Nanobody design against a mycobacterial DUF4352 protein

The target is a DUF4352 domain-containing protein from Mycobacteriaceae, and the sequence used may be just one domain of it. The site consists of a strand whose backbone is open to hydrogen bonding, together with neighbouring strand and loop residues.

Target sequence: MNRSPTRFGPPLPAGTVLTVLDVDRSGTPDQGYCTAVITDGTTRWTAEGVGGYTPIPPEGVTSLCNLPGPVQFTFLLPDDVVPTALDVTNNGQITVRMVL

Starting binder, a 126-residue nanobody: QVQLVESGGGLVQAGGSLRLSCAASGRTSRIVVMGWFRQAPGKEREIVGAINLRTDKIYYADSVRGRVTISRDYAQNTVYLQMNSLKPEDTAVYYCAASEFYIINSRYPESYFSYWGQGTQVTVSS

Modelled complex:
Amino acid sequence: MNRSPTRFGPPLPAGTVLTVLDVDRSGTPDQGYCTAVITDGTTRWTAEGVGGYTPIPPEGVTSLCNLPGPVQFTFLLPDDVVPTALDVTNNGQITVRMVL
Amino acid sequence: QVQLVESGGGLVQAGGSLRLSCAASGRTSRIVVMGWFRQAPGKEREIVGAINLRTDKIYYADSVRGRVTISRDYAQNTVYLQMNSLKPEDTAVYYCAASEFYIINSRYPESYFSYWGQGTQVTVSS
């Protein structure tokens, strides 16, 4: 069949797009609180929490840093933003840094 | 509600070319990514490539890189898949798909695509 749900939650705020990526965390701690920040070089956005706008992760991808495997992060960005970098932070320390 | 309609499939000799089209209609203003998937008999559906409609960045799967080109027509809300140097292994149903997500992954998982066409058959004879 053709149509399956990609996320739960309310309609997106006007002028925004849901941005999604999976981050390979190989070699990082698999415990503690993690978050991500994405930037276009001028402005920074913090990843959305689990629930709300967050889509159902693909097979093999988790929403939590205390589980093995890649972690899905989701951001509400203005429609005209193209992000250029992302940092994942575990317990206050950057564990992944990506150029996008 | 978005509708996707593929066209351009058919029978072609090995070494030949085909151009597939995907016309999008309905509430298309929130579509950010369009992609092409294919499913050969007895195999799982796989990505062929995708285009981000806001940045025009294009991804191609390794299995087709160098043989296919994705392009778009802004005025007609249409995305194209030009396939060259076709091989019998390219025989499949080709699906157009669309996502409202700005997808940064290089993998483009099919679960991120909410809208799918019914598919168009491409058959490459030897």

All structures and binding effects described here come from computation, and none has been measured in a laboratory. Residues are numbered sequentially along each chain, without an antibody numbering scheme.

In the starting design, the binder's CDR3 loop lies along the target strand, with binder Tyr102 and Ile104 pairing backbone to backbone with the stretch from target Leu18 to Val20. CDR1 and CDR2 add a few contacts. Each mutant is made from the running best, initially this design, and compared with it.

1. R54I/F101H/S114A ranks far lower than the starting design. Before mutation, binder Arg54 in CDR2 hydrogen-bonds to the backbone of target Asp79, and Phe101 in CDR3 nests among target Thr6, Leu18, Val20 and Pro55. Binder Ser114 only grazes the target's N-terminal segment. Isoleucine has no side-chain donor and histidine is more polar than phenylalanine, but the mutant cannot be placed reliably on the target, and no single mutation can be blamed.

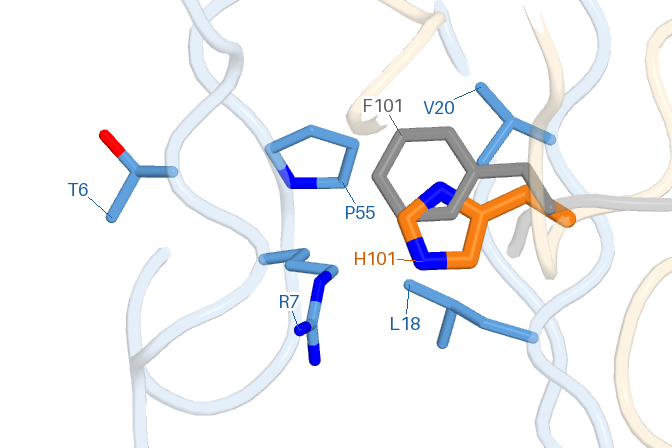
F101H with target Thr6, Leu18, Val20 and Pro55, showing the old side chain in gray, the new one in orange and target residues in blue. In every panel, a dashed line is a polar contact in that particular model; the text goes by what most predictions agree on, which may be fewer bonds.

2. With E100S/S106G, predicted binding is greatly reduced. In the binder's CDR3, Glu100 only brushes target Val17 and Leu18, and Ser106 has no lasting contact, so the old contacts do not explain the result. Glycine might loosen the loop, though there is no dependable model of the new complex.

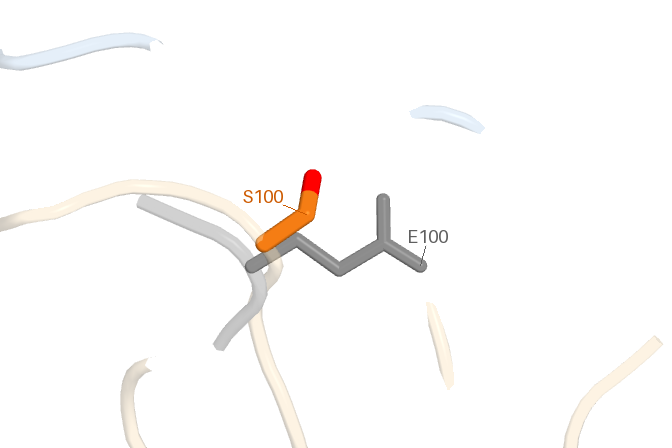
E100S in the binder, with no target residue near enough to be drawn.

3. R54F/F101Y/Y112L comes out far behind in the prediction. Binder Tyr112 in CDR3 rests against target Val20 and Pro58 while hydrogen-bonding to target Asp22 and Gln72, a polar role that leucine cannot fill. The other mutations remove the donor to target Asp79 and add a hydroxyl at a mostly nonpolar patch. Any of these could contribute, and the new binding geometry is uncertain.

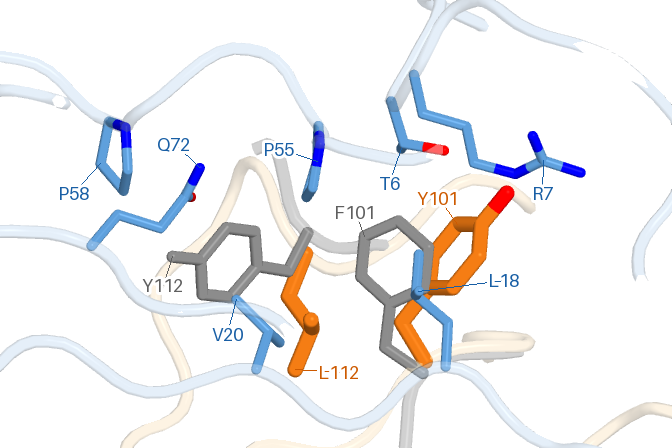
F101Y/Y112L laid onto the running best's pose, near target Leu18, Val20, Pro55, Pro58 and Gln72.

4. Computed binding goes down sharply for R30K/Y112H/S114T. Binder Arg30 in CDR1 originally hydrogen-bonds to the backbone of target Thr16, and lysine keeps its charge but changes the donor geometry. Histidine at binder position 112 may be too short to span target Asp22 and Gln72, while threonine adds a branch at lightly engaged position 114. No trustworthy pose emerges to test these ideas.

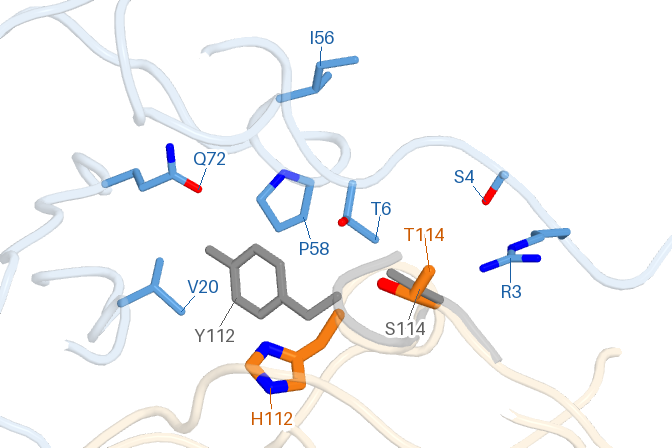
Y112H/S114T overlaid on the running best's pose, with target Arg3, Thr6, Val20, Pro58 and Gln72.

5. R30Y/K57Y causes a large decrease in predicted affinity. It replaces the arginine that bonds to target Thr16, along with binder Lys57, a CDR2 residue that just reaches target Leu100. Losing that bond or two positive charges might matter, but the tyrosines' contacts are unresolved and the sparse old ones explain little.

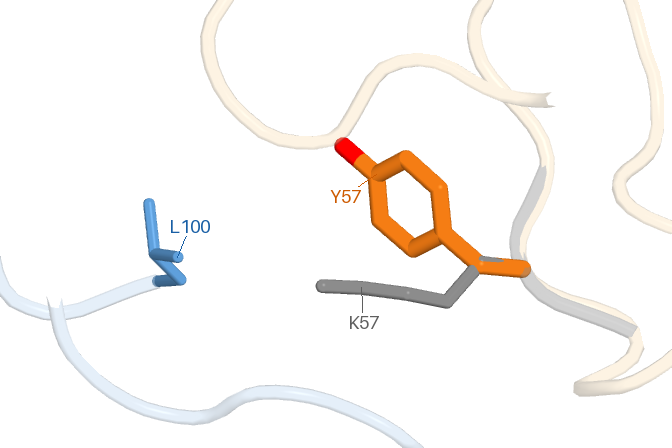
K57Y superimposed on the running best's pose, beside target Leu100.

6. I104W/P109L/Y115Q ranks far below the running best. In the unmutated CDR3, Ile104 fits against target Thr19, Leu21 and Leu100, Pro109 leans on target Pro58, and Tyr115 both touches and hydrogen-bonds to target Arg3. The mutant finds no convincing placement. Tryptophan may be too bulky for a residue that pairs with the target strand, although the other mutations could also be responsible.

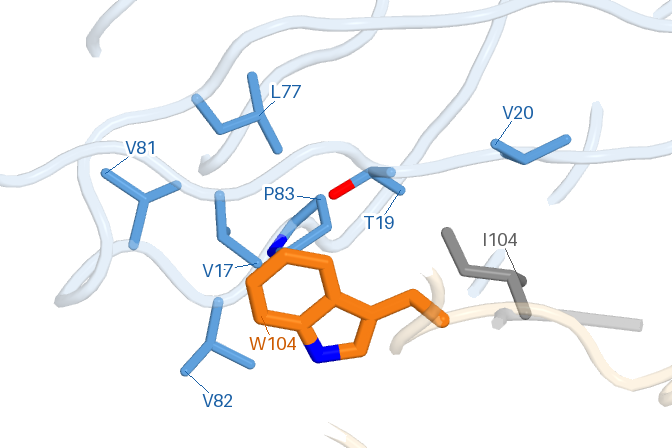
I104W among target Val17, Thr19, Val20, Val82 and Pro83.

7. For E100M/F101N/I104Y, predicted binding is much reduced. Asparagine puts a small polar amide where binder Phe101 covers target Leu18 and Val20, and an aromatic ring again displaces binder Ile104. Either could disturb the strand pairing, whereas binder Glu100 has little contact to lose. This is inference, since the new interface is poorly defined.

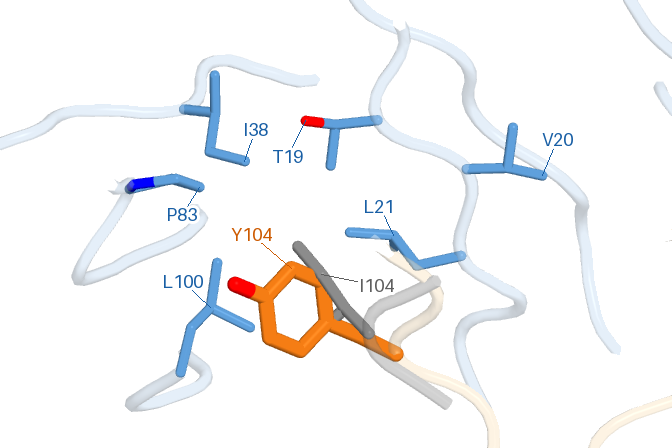
I104Y with target Thr19, Val20, Leu21 and Leu100.

8. Y112F/Y115E falls far behind in the prediction. Phenylalanine keeps the ring of binder Tyr112 but lacks the hydroxyl that bonds to target Asp22 and Gln72. Glutamate could in principle pair with target Arg3, yet it gives up the aromatic surface of binder Tyr115. No reliable complex is predicted, and the two effects cannot be separated.

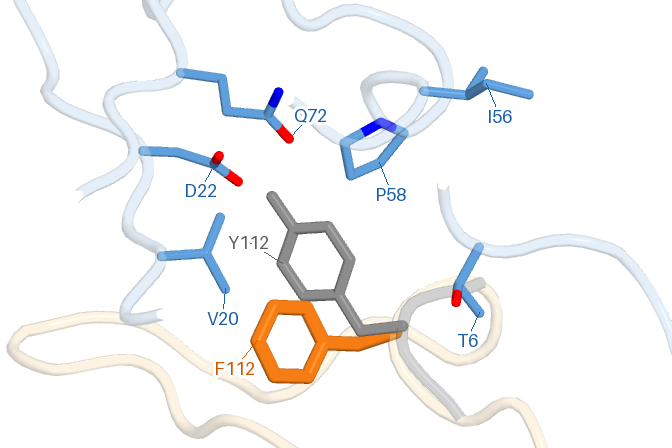
Y112F laid onto the running best's pose, with target Val20, Asp22, Pro58 and Gln72.

9. Predicted affinity decreases steeply with V33A/F101H/S114A. Binder Val33 in CDR1 has no regular contact with the target, so any effect of shortening it is probably indirect. As in mutant 1, a more polar ring at binder position 101 comes with loss of the hydroxyl at 114, and the pose is again uncertain. Neither mutant shows which change matters.

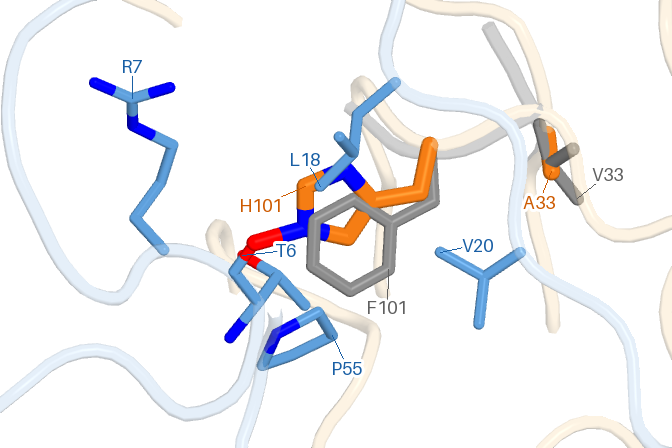
F101H/V33A with target Thr6, Leu18, Val20 and Pro55.

10. V32I/Y102R ranks much lower. Binder Val32 in CDR1 only skims target Val17, but binder Tyr102 pairs with the backbone of target Leu18 and Val20 and lays its ring against target Thr19 and Pro83. Arginine could make the same backbone bonds, yet its flexible, charged side chain probably suits this uncharged surface less well. Where the mutant sits is unclear.

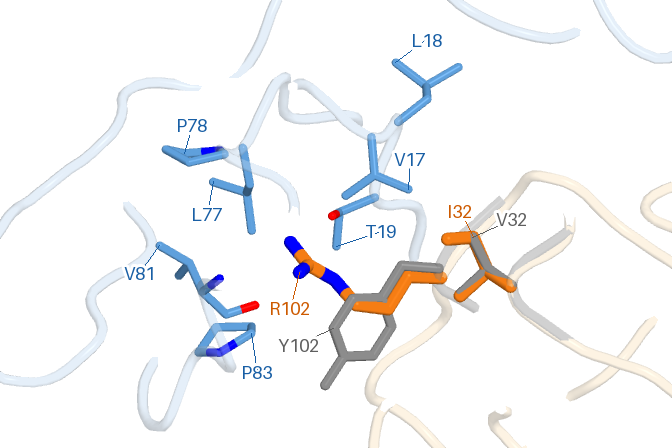
Y102R/V32I overlaid on the running best's pose, near target Val17, Leu18, Thr19 and Pro83.

11. With F101L/Y112L/Y115S, computed binding goes down a long way. The binder loses aromatic rings that cover target Leu18, Val20, Pro55, Pro58 and Arg3. Leucine remains hydrophobic but offers no flat face, and serine is much smaller than tyrosine. Poorer packing and lost hydrogen bonds are plausible causes, though the new contacts cannot be assigned.

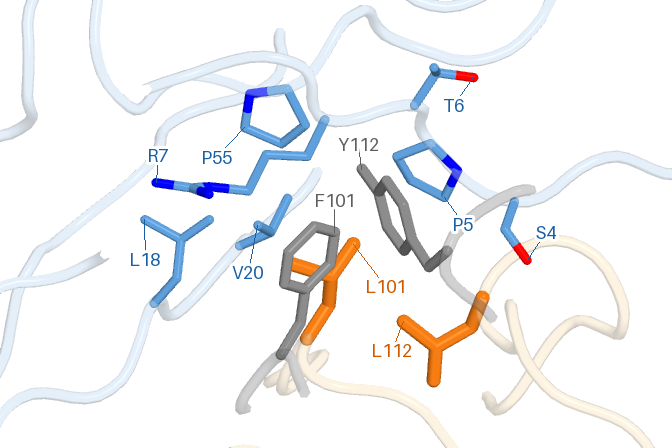
F101L/Y112L with target Thr6, Leu18, Val20 and Pro55.

12. T55Q/S111A/Y112V strongly reduces predicted binding. Binder Thr55 in CDR2 originally sits against target Val82, while binder Ser111 has only glancing contact with target Thr6 and Pro58. Valine has neither the reach nor the hydroxyl of binder Tyr112. Like the earlier mutants that replace this tyrosine, it has no well-defined pose, which suggests an important residue without isolating it.

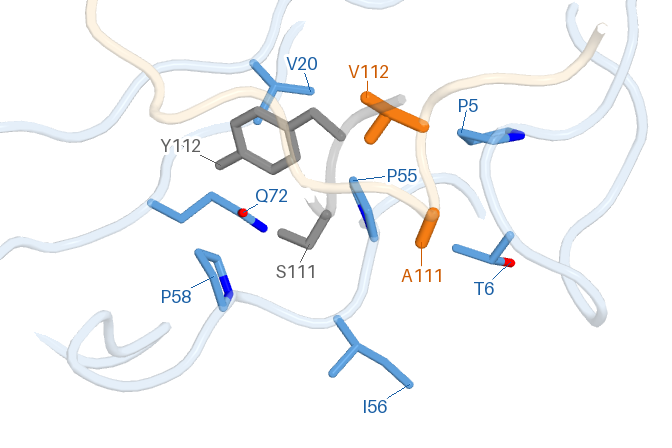
Y112V/S111A near target Thr6, Val20, Pro58 and Gln72.

13. R54Y/E100V/Y115W comes out behind in the prediction. Binder Tyr54 still lies against target Asp79 but loses the arginine's hydrogen bond to its backbone. Binder Trp115 gives up both the packing and the hydrogen bond with target Arg3 and merely grazes target Met1, while binder Val100 stays peripheral. The lost interactions probably account for the decline.

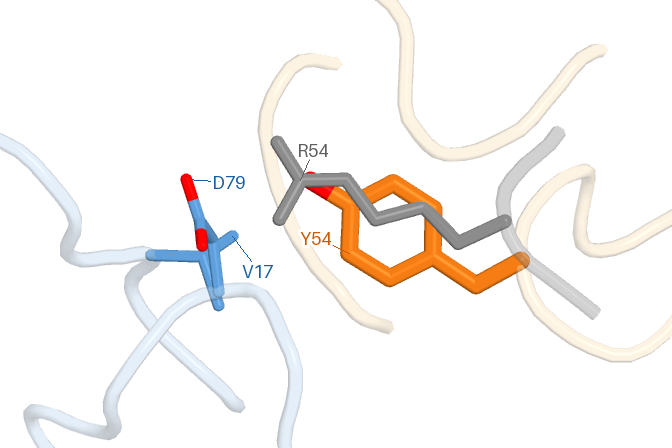
R54Y beside target Val17 and Asp79.

14. R54N/N105Y/P109Y ranks lower, leaving the starting design as the running best. Binder Asn105 in CDR3 touches target Leu21 and hydrogen-bonds to both the backbone and side chain of target Asp22, a compact arrangement that tyrosine is unlikely to reproduce. The mutant also shortens the residue facing target Asp79 and enlarges the one facing target Pro58. Its placement is too uncertain to show what each change does.

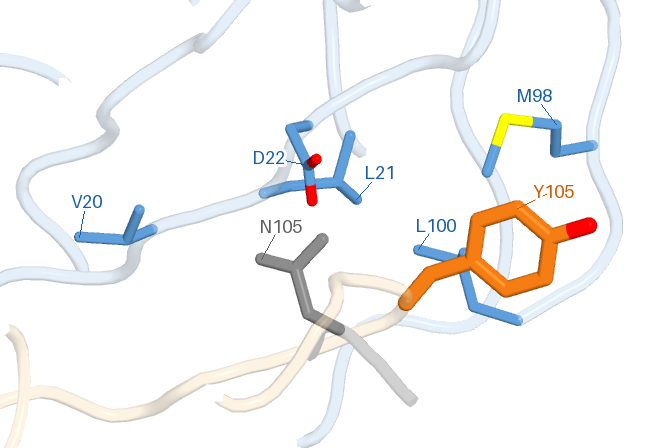
N105Y with target Val20, Leu21, Asp22 and Leu100.

15. With L53R/F101H/S106A, predicted binding is improved, and all three mutations enter the running best. Binder His101 keeps contact with target Leu18 and hydrogen-bonds to target Thr6, but no longer packs against target Val20 or Pro55. Binder positions 53 (CDR2) and 106 (CDR3) have no lasting target contact before or after. Elsewhere, binder Ser114 and Trp116 gain backbone pairing with target Ser4 and Asn2, respectively, while binder Arg107 loses its salt bridge to target Asp22. Because F101H also appears in mutants 1 and 9, its companions seem to matter, perhaps by shaping the loops.

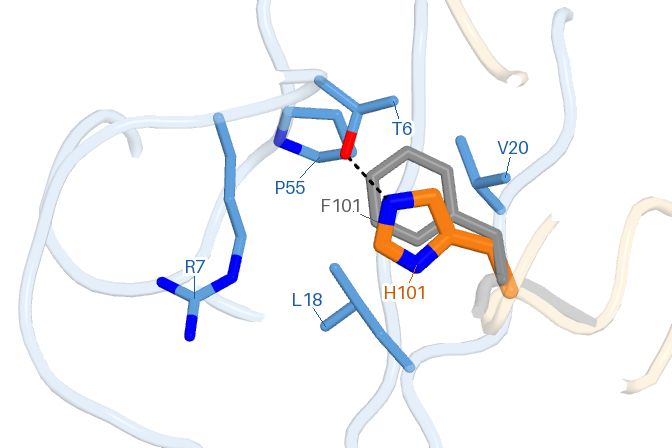
F101H among target Thr6, Arg7, Leu18, Val20 and Pro55.

16. H101F/P109Y ranks higher than mutant 15 and becomes the running best. Restored binder Phe101 trades the hydrogen bond for packing across target Thr6, Leu18, Val20 and Pro55. Where proline meets only target Pro58, binder Tyr109 also reaches target Val61 and Asp22, hydrogen-bonding to the latter. Binder Arg107 regains its salt bridge to that aspartate, while binder Tyr112 loses its bond to it. The backbone of binder Ser114 switches from target Ser4 to Arg3, against which binder Tyr115 no longer packs. Broader aromatic coverage may explain the gain, but neither mutation is isolated, and mutant 14 shows that P109Y does not ensure improvement.

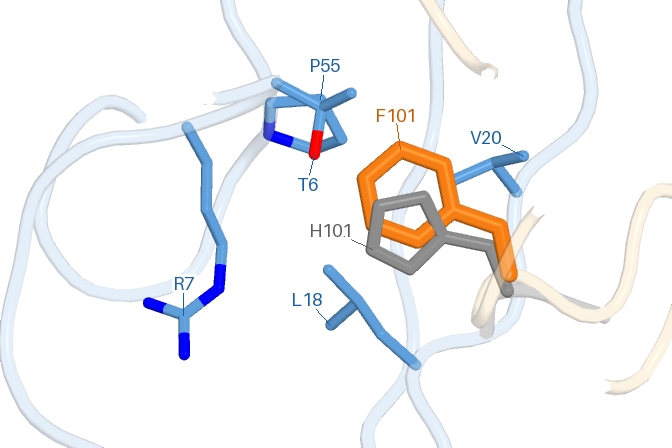
H101F among target Thr6, Arg7, Leu18, Val20 and Pro55.

The best design overall is mutant 16, which differs from the start by L53R/S106A/P109Y. It ranks far higher than the starting design, and its interface is predicted with moderate confidence.

Final binder sequence: QVQLVESGGGLVQAGGSLRLSCAASGRTSRIVVMGWFRQAPGKEREIVGAINRRTDKIYYADSVRGRVTISRDYAQNTVYLQMNSLKPEDTAVYYCAASEFYIINARYYESYFSYWGQGTQVTVSS

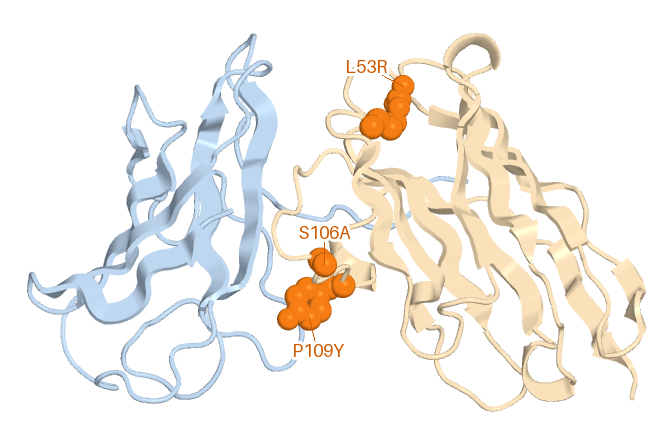
The whole final complex, with the target in pale blue, the binder in pale orange and the L53R/S106A/P109Y side chains as orange spheres.

The predictions favor a binder whose CDR3 pairs with the backbone of target Leu18 and Val20 and covers the surrounding surface. In the binder, that means tyrosine at 102, a branched aliphatic side chain at 104 and a ring at 101, where phenylalanine packs more broadly than histidine, though histidine is tolerated in one setting. Target Asp22 is best met by an amide at binder position 105, a positive charge at 107 and tyrosine at 109, with binder Tyr112 covering target Val20 and Pro58 and bonding to target Gln72.

At the edges, the favored design keeps binder Arg54, now salt-bridged to target Asp79, and runs binder Ser114, Tyr115 and Trp116 along the target's N-terminus. Binder Arg45 in the framework lies close to target Arg3, a possible repulsion that remains untested. Binder Arg53 and Ala106 are worth retaining, although no direct contact explains their role.

The predictions argue against bulky aromatics at binder positions 104 and 105, arginine at 102, and replacing binder Arg54, Tyr112, Ser114 or Tyr115. Each of these cautions rests on mutants with several changes, so none is established for a single mutation.